A single phenylalanine stands among five methionines at this site on the target, Protein C10. Together with two isoleucines, they form a broad nonpolar surface that is bordered by lysines and a few other polar residues.

Target sequence: MATAQEFSTEDAKVVLRDILETFTIPENQVRMEEARDNAGNDMMKVMQMVFPVATQIQMDVIQRYGFPGDGDGIIRFAQTIKVLEKQDATVAELNSKLKSIVMPPMGAPPAMDSPAS

The starting design was a helical minibinder of 82 residues: MSPAERQRQAQLIVVLQAYRVAGSPGVPTGRDAEEYRRDSRERLTPGERREVRLTAEILLAAFTPAELVGLVRIVKREAAAQ

Predicted structure:
């Protein structure tokens, strides 16, 4: 129950990779594609239709690693990763990929190679 | 949670509540929009309000303030274009 408090950067990489792999499972790809089709190019509908699917998939994974399998678990996981990504560039890279799946690009996807680095 | 984060959470909740209802065409702007947002809060079920609050908390936890400002601007622009 309190195991998340001793969560290391190495643990973060394991969980983030598991989440990313879980999004590649065909069933989940179909679920995400259907949600995106229903939302179209409307960010409000993305928030209503895509975001819940993405967070549900995350909930299913993180509960195997000692986080609650609900929204509070997602919040705790996200807060933990935000701290750990400052300590480890790989955690930051994995988290960046996850954020792109959870929330579609917010107006800057063609500028991924921009001077943001 | 810091005072600034609490204020941003409250702003996200209000915006998300308004846009959850604003799926209807013709949401007015200006003075009428503020009245509509207030009425929208009353139109949501307790479960829907909880979902909006949870979404806001997850967004605040997962994204930077700059990303959240960008999200809000996009959503407002889309609503205004309806």
């Amino acid at each position: 129950m309190a195991t998340a408090q001793e969560f290391s950067t190495e643990d973060a990489k394991v969980v983030l990779r598991d989440i990313l792999e879980t999004f590649t499972i065909p069933e989940n790809q179909v679920r995400m594609e259907e949600a995106r089709d229903n939302a179209g190019n409307d960010m409000m509908k993305v928030m209503q239709m895509v975001f819940p699917v993405a967070t549900q998939i995350q909930m299913d994974v993180i509960q195997r690693y000692g986080f609650p399998g609900d929204g509070d678990g997602i919040i705790r996981f996200a807060q933990t990763i935000k701290v750990l990504e400052k300590q480890d560039a790989t955690v930051a890279e994995l988290n960046s990929k996850l954020k792109s799946i959870v929330m579609p690009p917010m107006g800057a996807p063609p500028a991924m190679d921009s001077p943001a680095s | 949670m810091s005072p600034a984060e609490r204020q941003r959470q409250a702003q996200l909740i209000v915006v998300l509540q308004a846009y959850r209802v604003a799926g209807s065409p013709g949401v007015p702007t200006g003075r009428d929009a503020e009245e509509y947002r207030r009425d929208s809060r009353e139109r949501l079920t307790p479960g829907e309000r909880r979902e909006v609050r949870l979404t806001a908390e997850i967004l605040l936890a997962a994204f930077t303030p700059a990303e959240l400002v960008g999200l809000v601007r996009i959503v407002k622009r889309e609503a205004a274009a309806q």

Binder helix 3 lay across the target's Phe51, Ile74 and Ile75, and the backbone at its end formed hydrogen bonds with target Lys82. Helix 4 covered the target's Met43, Met47, Met103 and Met106, while binder Glu67 made a salt bridge with target Lys99. All structures and binding effects described here were computed, and only experiments could confirm them.

## Design 1: Pro25Leu

Pro25Leu, in binder helix 1, ranked far better than the starting design. Neither proline nor leucine kept a lasting contact with the target. Further along the helix, however, binder Ala10 now met target Gln48, and binder Val14 settled against target Met44 and Met47. Proline restricts the backbone and lacks an amide hydrogen, so replacing it may have let the helix sit more favorably. This design became the running best.

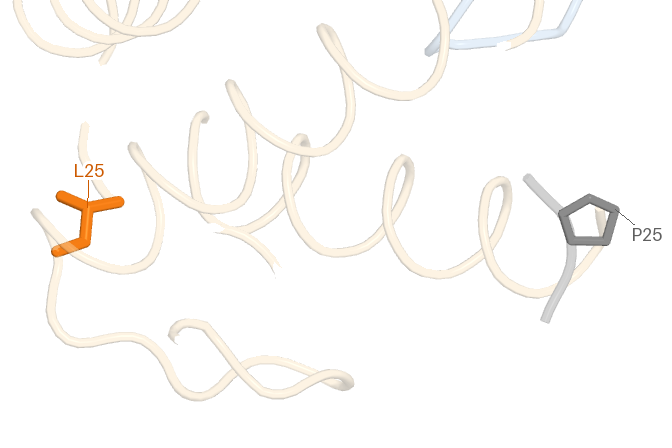
Pro25Leu, with the old binder laid onto the new pose, the old side chain gray and the new one orange; target residues, blue in close-ups, are too distant to appear here. Only one of the repeated predictions is pictured each time, with dashes for its possible hydrogen bonds; the text counts only contacts that most of the models share.

## Design 2: Leu59Ile

With Leu59Ile in helix 3, predicted binding was greatly reduced. Both side chains touched target Phe51, but binder Ala10 lost target Gln48, and binder Val14 lost Met44 and Gln48, although binder Leu12 gained Met44. Isoleucine is as nonpolar as leucine but branches nearer the backbone, and that difference in shape may have shifted how the binder was seated. Leu59 stayed.

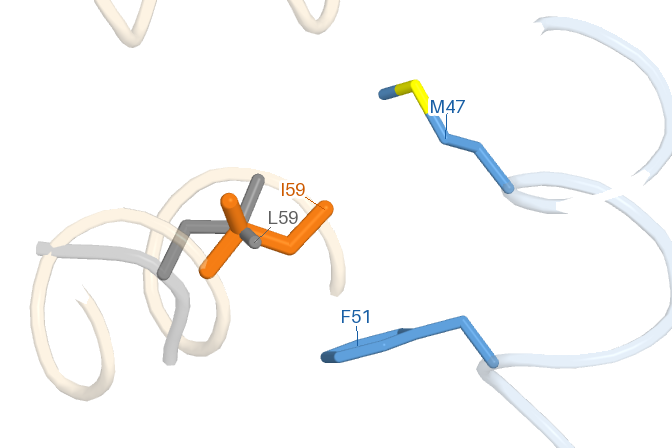
Leu59Ile beside target Met47 and Phe51.

## Design 3: Val14Trp

Val14Trp, in helix 1, ranked far worse than the running best. Tryptophan reached the same target residues as valine, namely Met44, Met47 and Gln48. Elsewhere, binder Phe63 parted from target Met106, and binder Glu78 from target Asp42. The bulky ring plausibly pushed other parts of the interface apart, and the mutation was dropped.

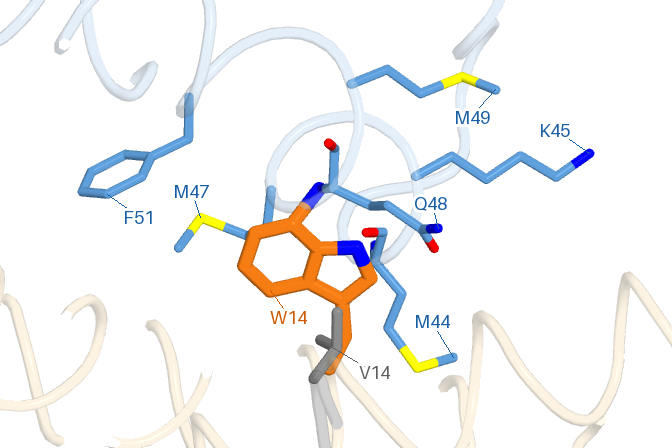
Val14Trp among target residues including Met44, Met47, Gln48 and Phe51.

## Design 4: Glu57Asp

Glu57Asp, in helix 3, left predicted binding essentially unchanged. Aspartate kept the negative charge and rested against target Ile75 as glutamate had, which suggested that the extra methylene group mattered little. The running best stayed as it was.

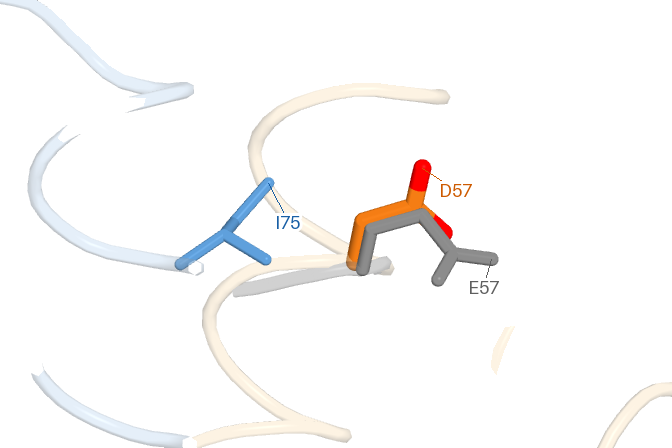
Glu57Asp next to target Ile75.

## Design 5: Leu59Glu

Leu59Glu underperformed in silico by a wide margin. Leucine had lain against target Phe51, whereas the variant could not be placed reliably on the target, leaving its contacts unknown. A likely cause was the cost of pulling a carboxylate out of water onto a nonpolar surface. Leucine was retained.

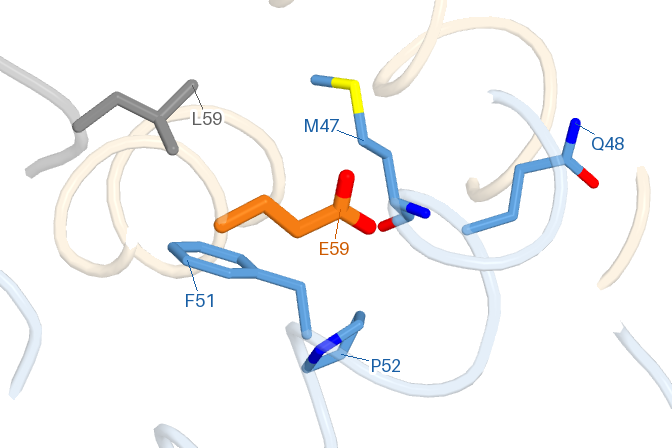
Leu59Glu laid onto the earlier design's pose, near target Met47, Gln48, Phe51 and Pro52.

## Design 6: Glu78Val

The modelled interaction got weaker with Glu78Val in helix 4. Glutamate had touched target Asp42, Met43 and Met44 and had hydrogen-bonded to the backbone of both methionines. Valine made no persistent contact, and several nonpolar contacts rearranged elsewhere. Glutamate's interactions apparently outweighed any repulsion from the like-charged Asp42, and Glu78 was kept.

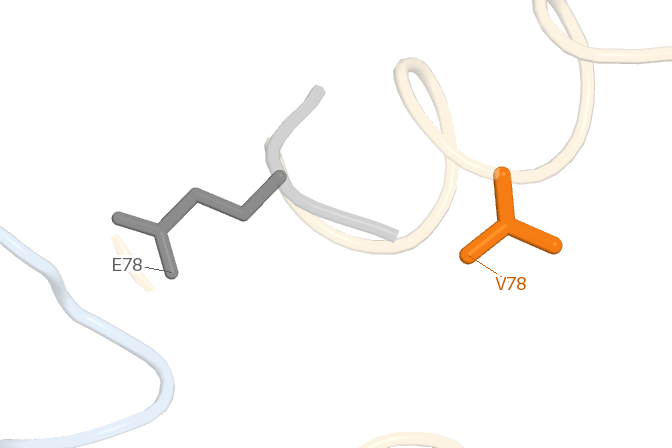
Glu78Val, with the old binder laid onto the new pose and no target residue near enough to draw.

## Design 7: Val15Thr

Val15Thr, in helix 1, ranked about level with the running best and was not adopted. Both residues only grazed target Met44. Threonine resembles valine in shape, and at the rim of the interface its hydroxyl could probably remain in water.

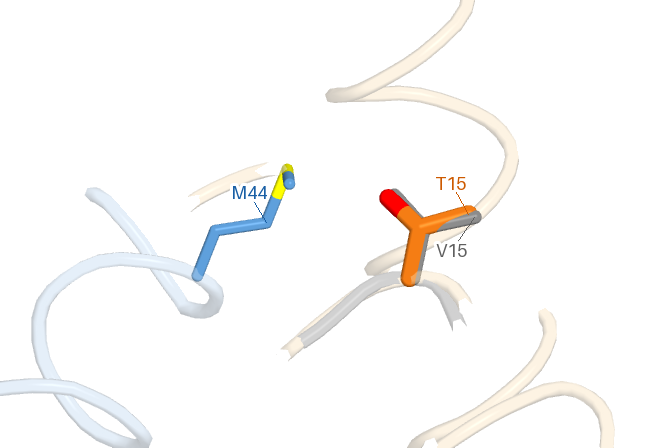
Val15Thr near target Met44.

## Design 8: Glu57Asp and Leu71Phe

Glu57Asp in helix 3 and Leu71Phe in helix 4 were together predicted to boost binding. Asp57 stayed on target Ile75, and Phe71 met the same target methionines as leucine had: Met43, Met47, Met103 and Met106. Binder Leu59 gained target Met47, while binder Val14 lost target Gln48.

Because Glu57Asp alone had been neutral, Leu71Phe was the likelier source of the gain. Flexible, sulfur-containing methionines pack well around aromatic rings, so phenylalanine may have filled the cluster more completely. Both mutations were carried forward, alongside Leu25, in the new running best.

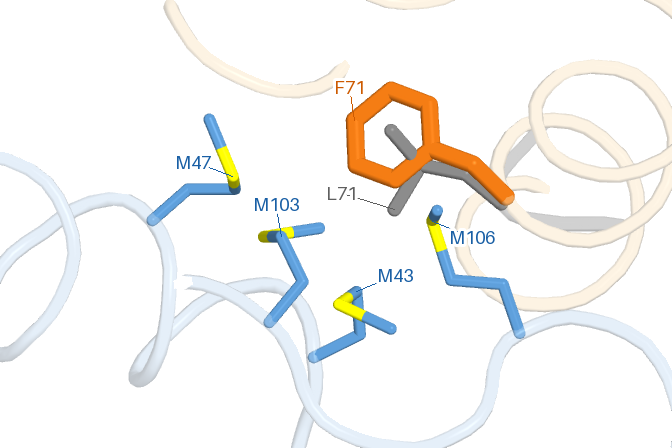
Leu71Phe among target Met43, Met47, Met103 and Met106.

## Design 9: Val14Lys

Val14Lys was predicted to diminish binding sharply. Valine had nestled against target Met44 and Met47, but the lysine variant gave no trustworthy model of the complex. Taken with the tryptophan result, this suggested that the position needed a compact, uncharged side chain. Val14 remained.

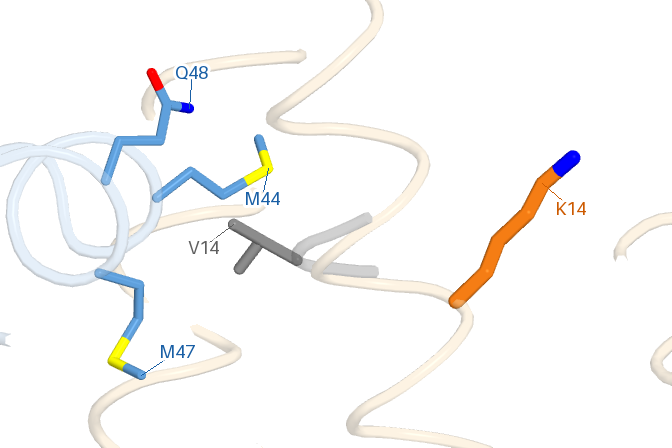
Val14Lys laid onto the earlier design's pose, beside target Met44, Met47 and Gln48.

## Design 10: Leu59Phe

Leu59Phe ranked far worse and was discarded. Phenylalanine kept leucine's contacts with target Met47 and Phe51 and added Met103. On the same helix, however, binder Thr55 lost target Phe51 and binder Asp57 lost target Ile75, as though the ring had lifted its neighbors away. With isoleucine and glutamate also faring poorly, the position seemed to require leucine's shape as well as its nonpolar character.

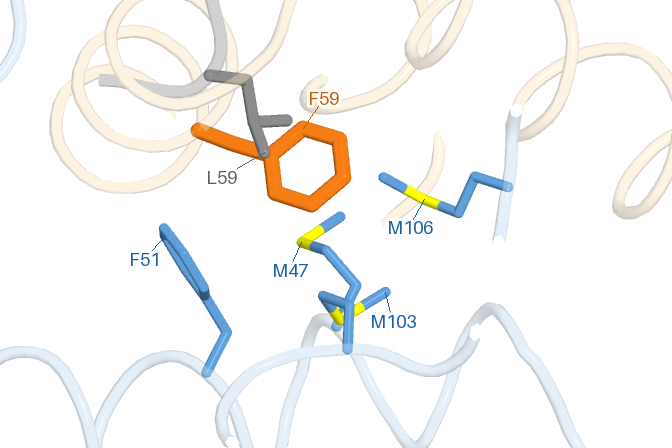
Leu59Phe with target Met47, Phe51, Met103 and Met106.

## Design 11: Gln11Asn and Ile58Tyr

Pairing Gln11Asn in helix 1 with Ile58Tyr in helix 3 left the modelled interaction about as strong as before. Asn11 kept target Met44 and added a hydrogen bond to target Gln48. Tyr58 stayed on the target's Phe51 and Ile74, traded Ile75 for Ala78, and hydrogen-bonded to target Gln58. Binder Gln7 also bonded to target Lys45.

Meanwhile, binder Leu59 lost target Met47 and Phe51, and binder Ala61 lost target Ile75. The new hydrogen bonds may simply have offset the lost packing. Neither mutation was kept.

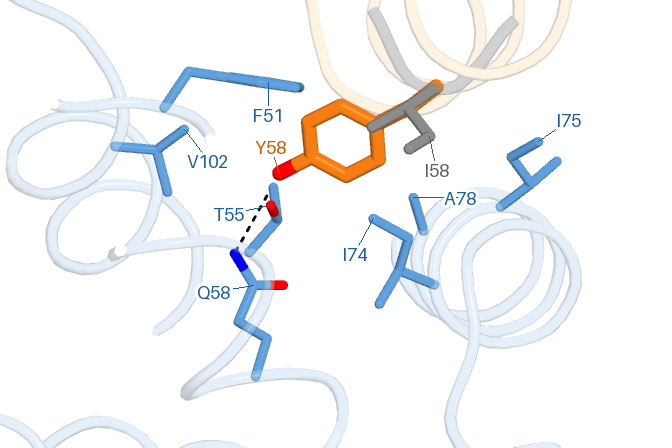
Ile58Tyr among target residues including Phe51, Gln58, Ile74, Ile75 and Ala78.

## Design 12: Phe71Glu

Predicted binding was steeply reduced by Phe71Glu. The ring had sat among target Met43, Met47, Met103 and Met106, and with glutamate no dependable binding arrangement emerged. These side chains offer no partner for a negative charge, which probably made glutamate costly to bury. Phe71 stayed.

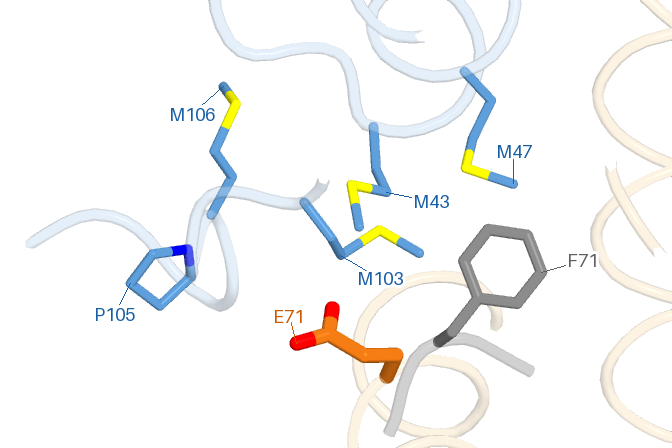
Phe71Glu with target Met43, Met47, Met103, Pro105 and Met106.

## Design 13: Val15Thr and Thr45Ser

Val15Thr combined with the loop mutation Thr45Ser performed on a par with the running best in silico. Position 15 still only brushed target Met44, and position 45 had no stable contact before or after. Target Met44 gained binder Glu78 and lost binder Gln82. Both mutations appeared to be tolerated, but neither was carried forward.

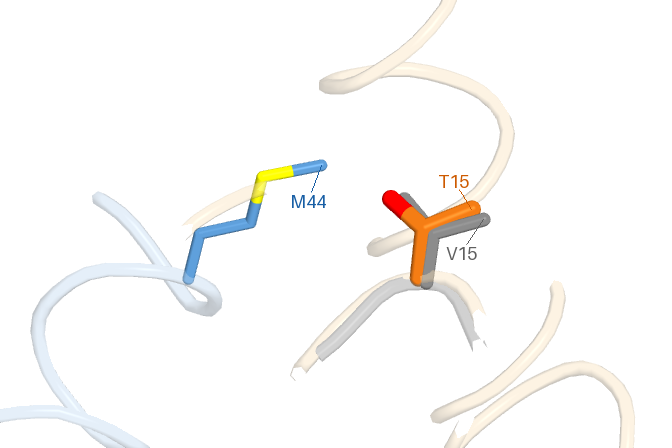
Val15Thr alongside target Met44.

## Design 14: Thr64Asp and Ile74Phe

The design carrying Thr64Asp in a loop and Ile74Phe in helix 4 ranked far worse. Position 64 exchanged a glancing contact with target Lys99 for one with Lys82. Binder Ile74 had bridged target Met43 and Met106, whereas phenylalanine held only Met43. Among other losses, binder Phe63 also came away from Met106. A poorly fitting ring was one possible cause, but neither mutation was tested alone, and both were dropped.

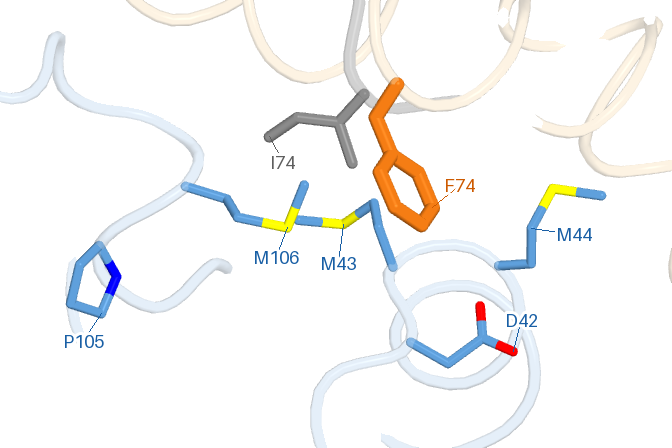
Binder Ile74Phe near target Asp42, Met43, Met44, Pro105 and Met106.

## Design 15: Asp57Glu and Val75Leu

Asp57Glu together with Val75Leu in helix 4 underperformed the running best in silico. Position 57 still touched target Ile75, and binder Leu75 met target Met43 and Met44 as valine had, though binder Gln82 lost Met44. The earlier neutral exchange at position 57 pointed toward Val75Leu as the cause, but the contacts explained little. The pair was set aside.

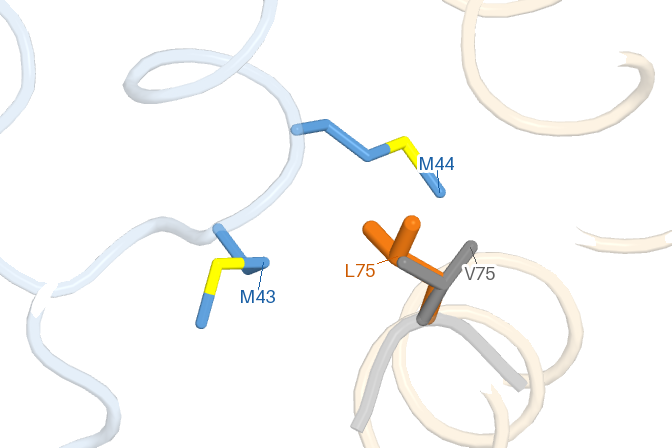
Binder Val75Leu beside target Met43 and Met44.

## Design 16: Thr45Ser and Ala62Met

Predicted binding held steady with Thr45Ser and the helix 3 mutation Ala62Met. Ser45 did not engage the target. Ala62 had only skimmed target Ala78, Lys82 and Lys99, whereas methionine packed against Ala78 and Val102. The cost of ordering a long, flexible side chain may have cancelled that gain, and the running best was unchanged.

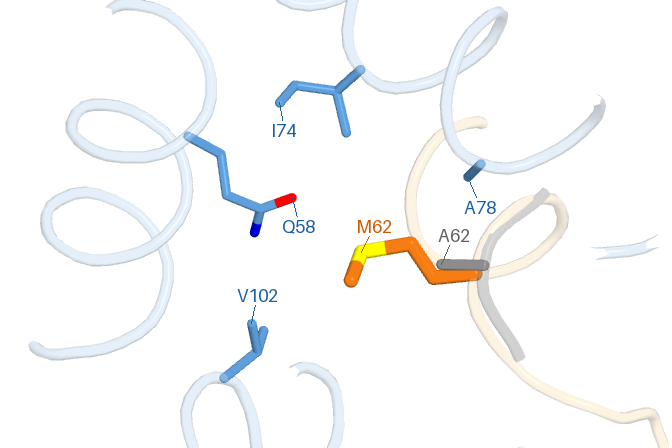
Ala62Met with target Gln58, Ile74, Ala78 and Val102.

## Design 17: Leu54Ala and Arg73Lys

Leu54Ala in helix 3 with Arg73Lys in helix 4 ranked about the same as the running best. Alanine gave up leucine's contact with target Gly71, while neither residue at position 73 consistently reached the target. The glycine contact therefore seemed to contribute little. Neither mutation was adopted.

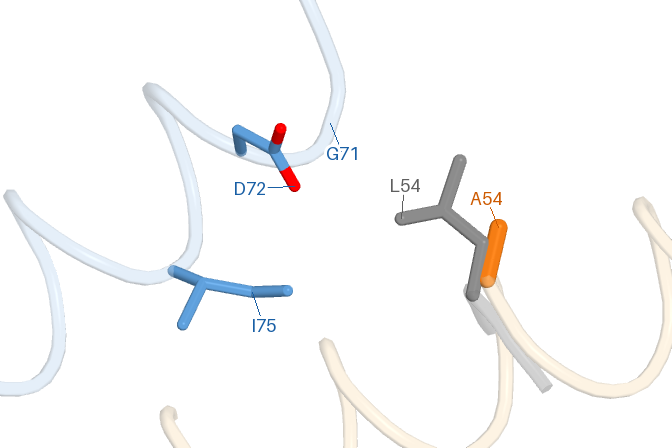
Leu54Ala near target Gly71, Asp72 and Ile75.

## The overall best and what the target favored

Design 8, carrying Pro25Leu, Glu57Asp and Leu71Phe, was the overall best. It ranked far better than the start, and its interface was predicted with confidence.

Final sequence: MSPAERQRQAQLIVVLQAYRVAGSLGVPTGRDAEEYRRDSRERLTPGERREVRLTADILLAAFTPAELVGFVRIVKREAAAQ

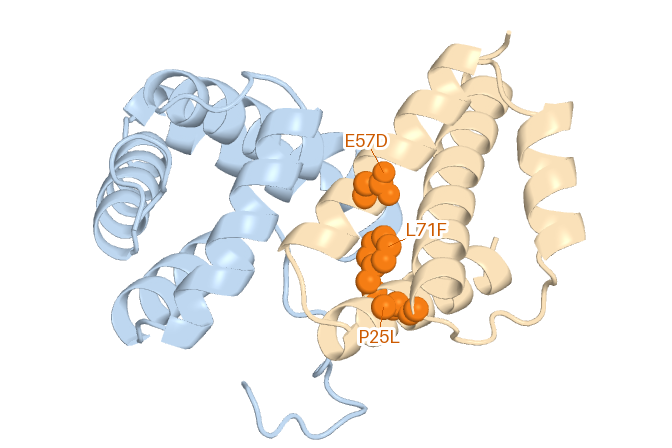
The whole final complex, with the target pale blue, the binder pale orange and the side chains changed by Pro25Leu, Glu57Asp and Leu71Phe shown as orange spheres.

The predictions favored closely fitted nonpolar side chains over the target's Phe51 and methionines. On the binder, this meant phenylalanine at position 71 within the methionine cluster, leucine at 59 against Met47 and Phe51, and a compact valine at 14 against Met44 and Met47. Leucine was preferred to proline at 25, apparently through an indirect effect on helix 1. Binder Ile74 and Val75 were also best left alone, although that evidence came from paired mutations.

Around this core, the models favored binder Glu78, with its hydrogen bonds to the target backbone. The best design also retained the backbone bonds to target Lys82 and the salt bridge to target Lys99, neither of which was tested directly. Binder positions 11, 15, 45, 54, 57, 58, 62 and 73 accepted the mutations tried with little net effect. The predictions argued against charge at 14, 59 or 71, aromatic bulk at 14 or 59, and branching next to the backbone at 59. Added contacts did not by themselves improve predicted binding, particularly when existing packing was lost.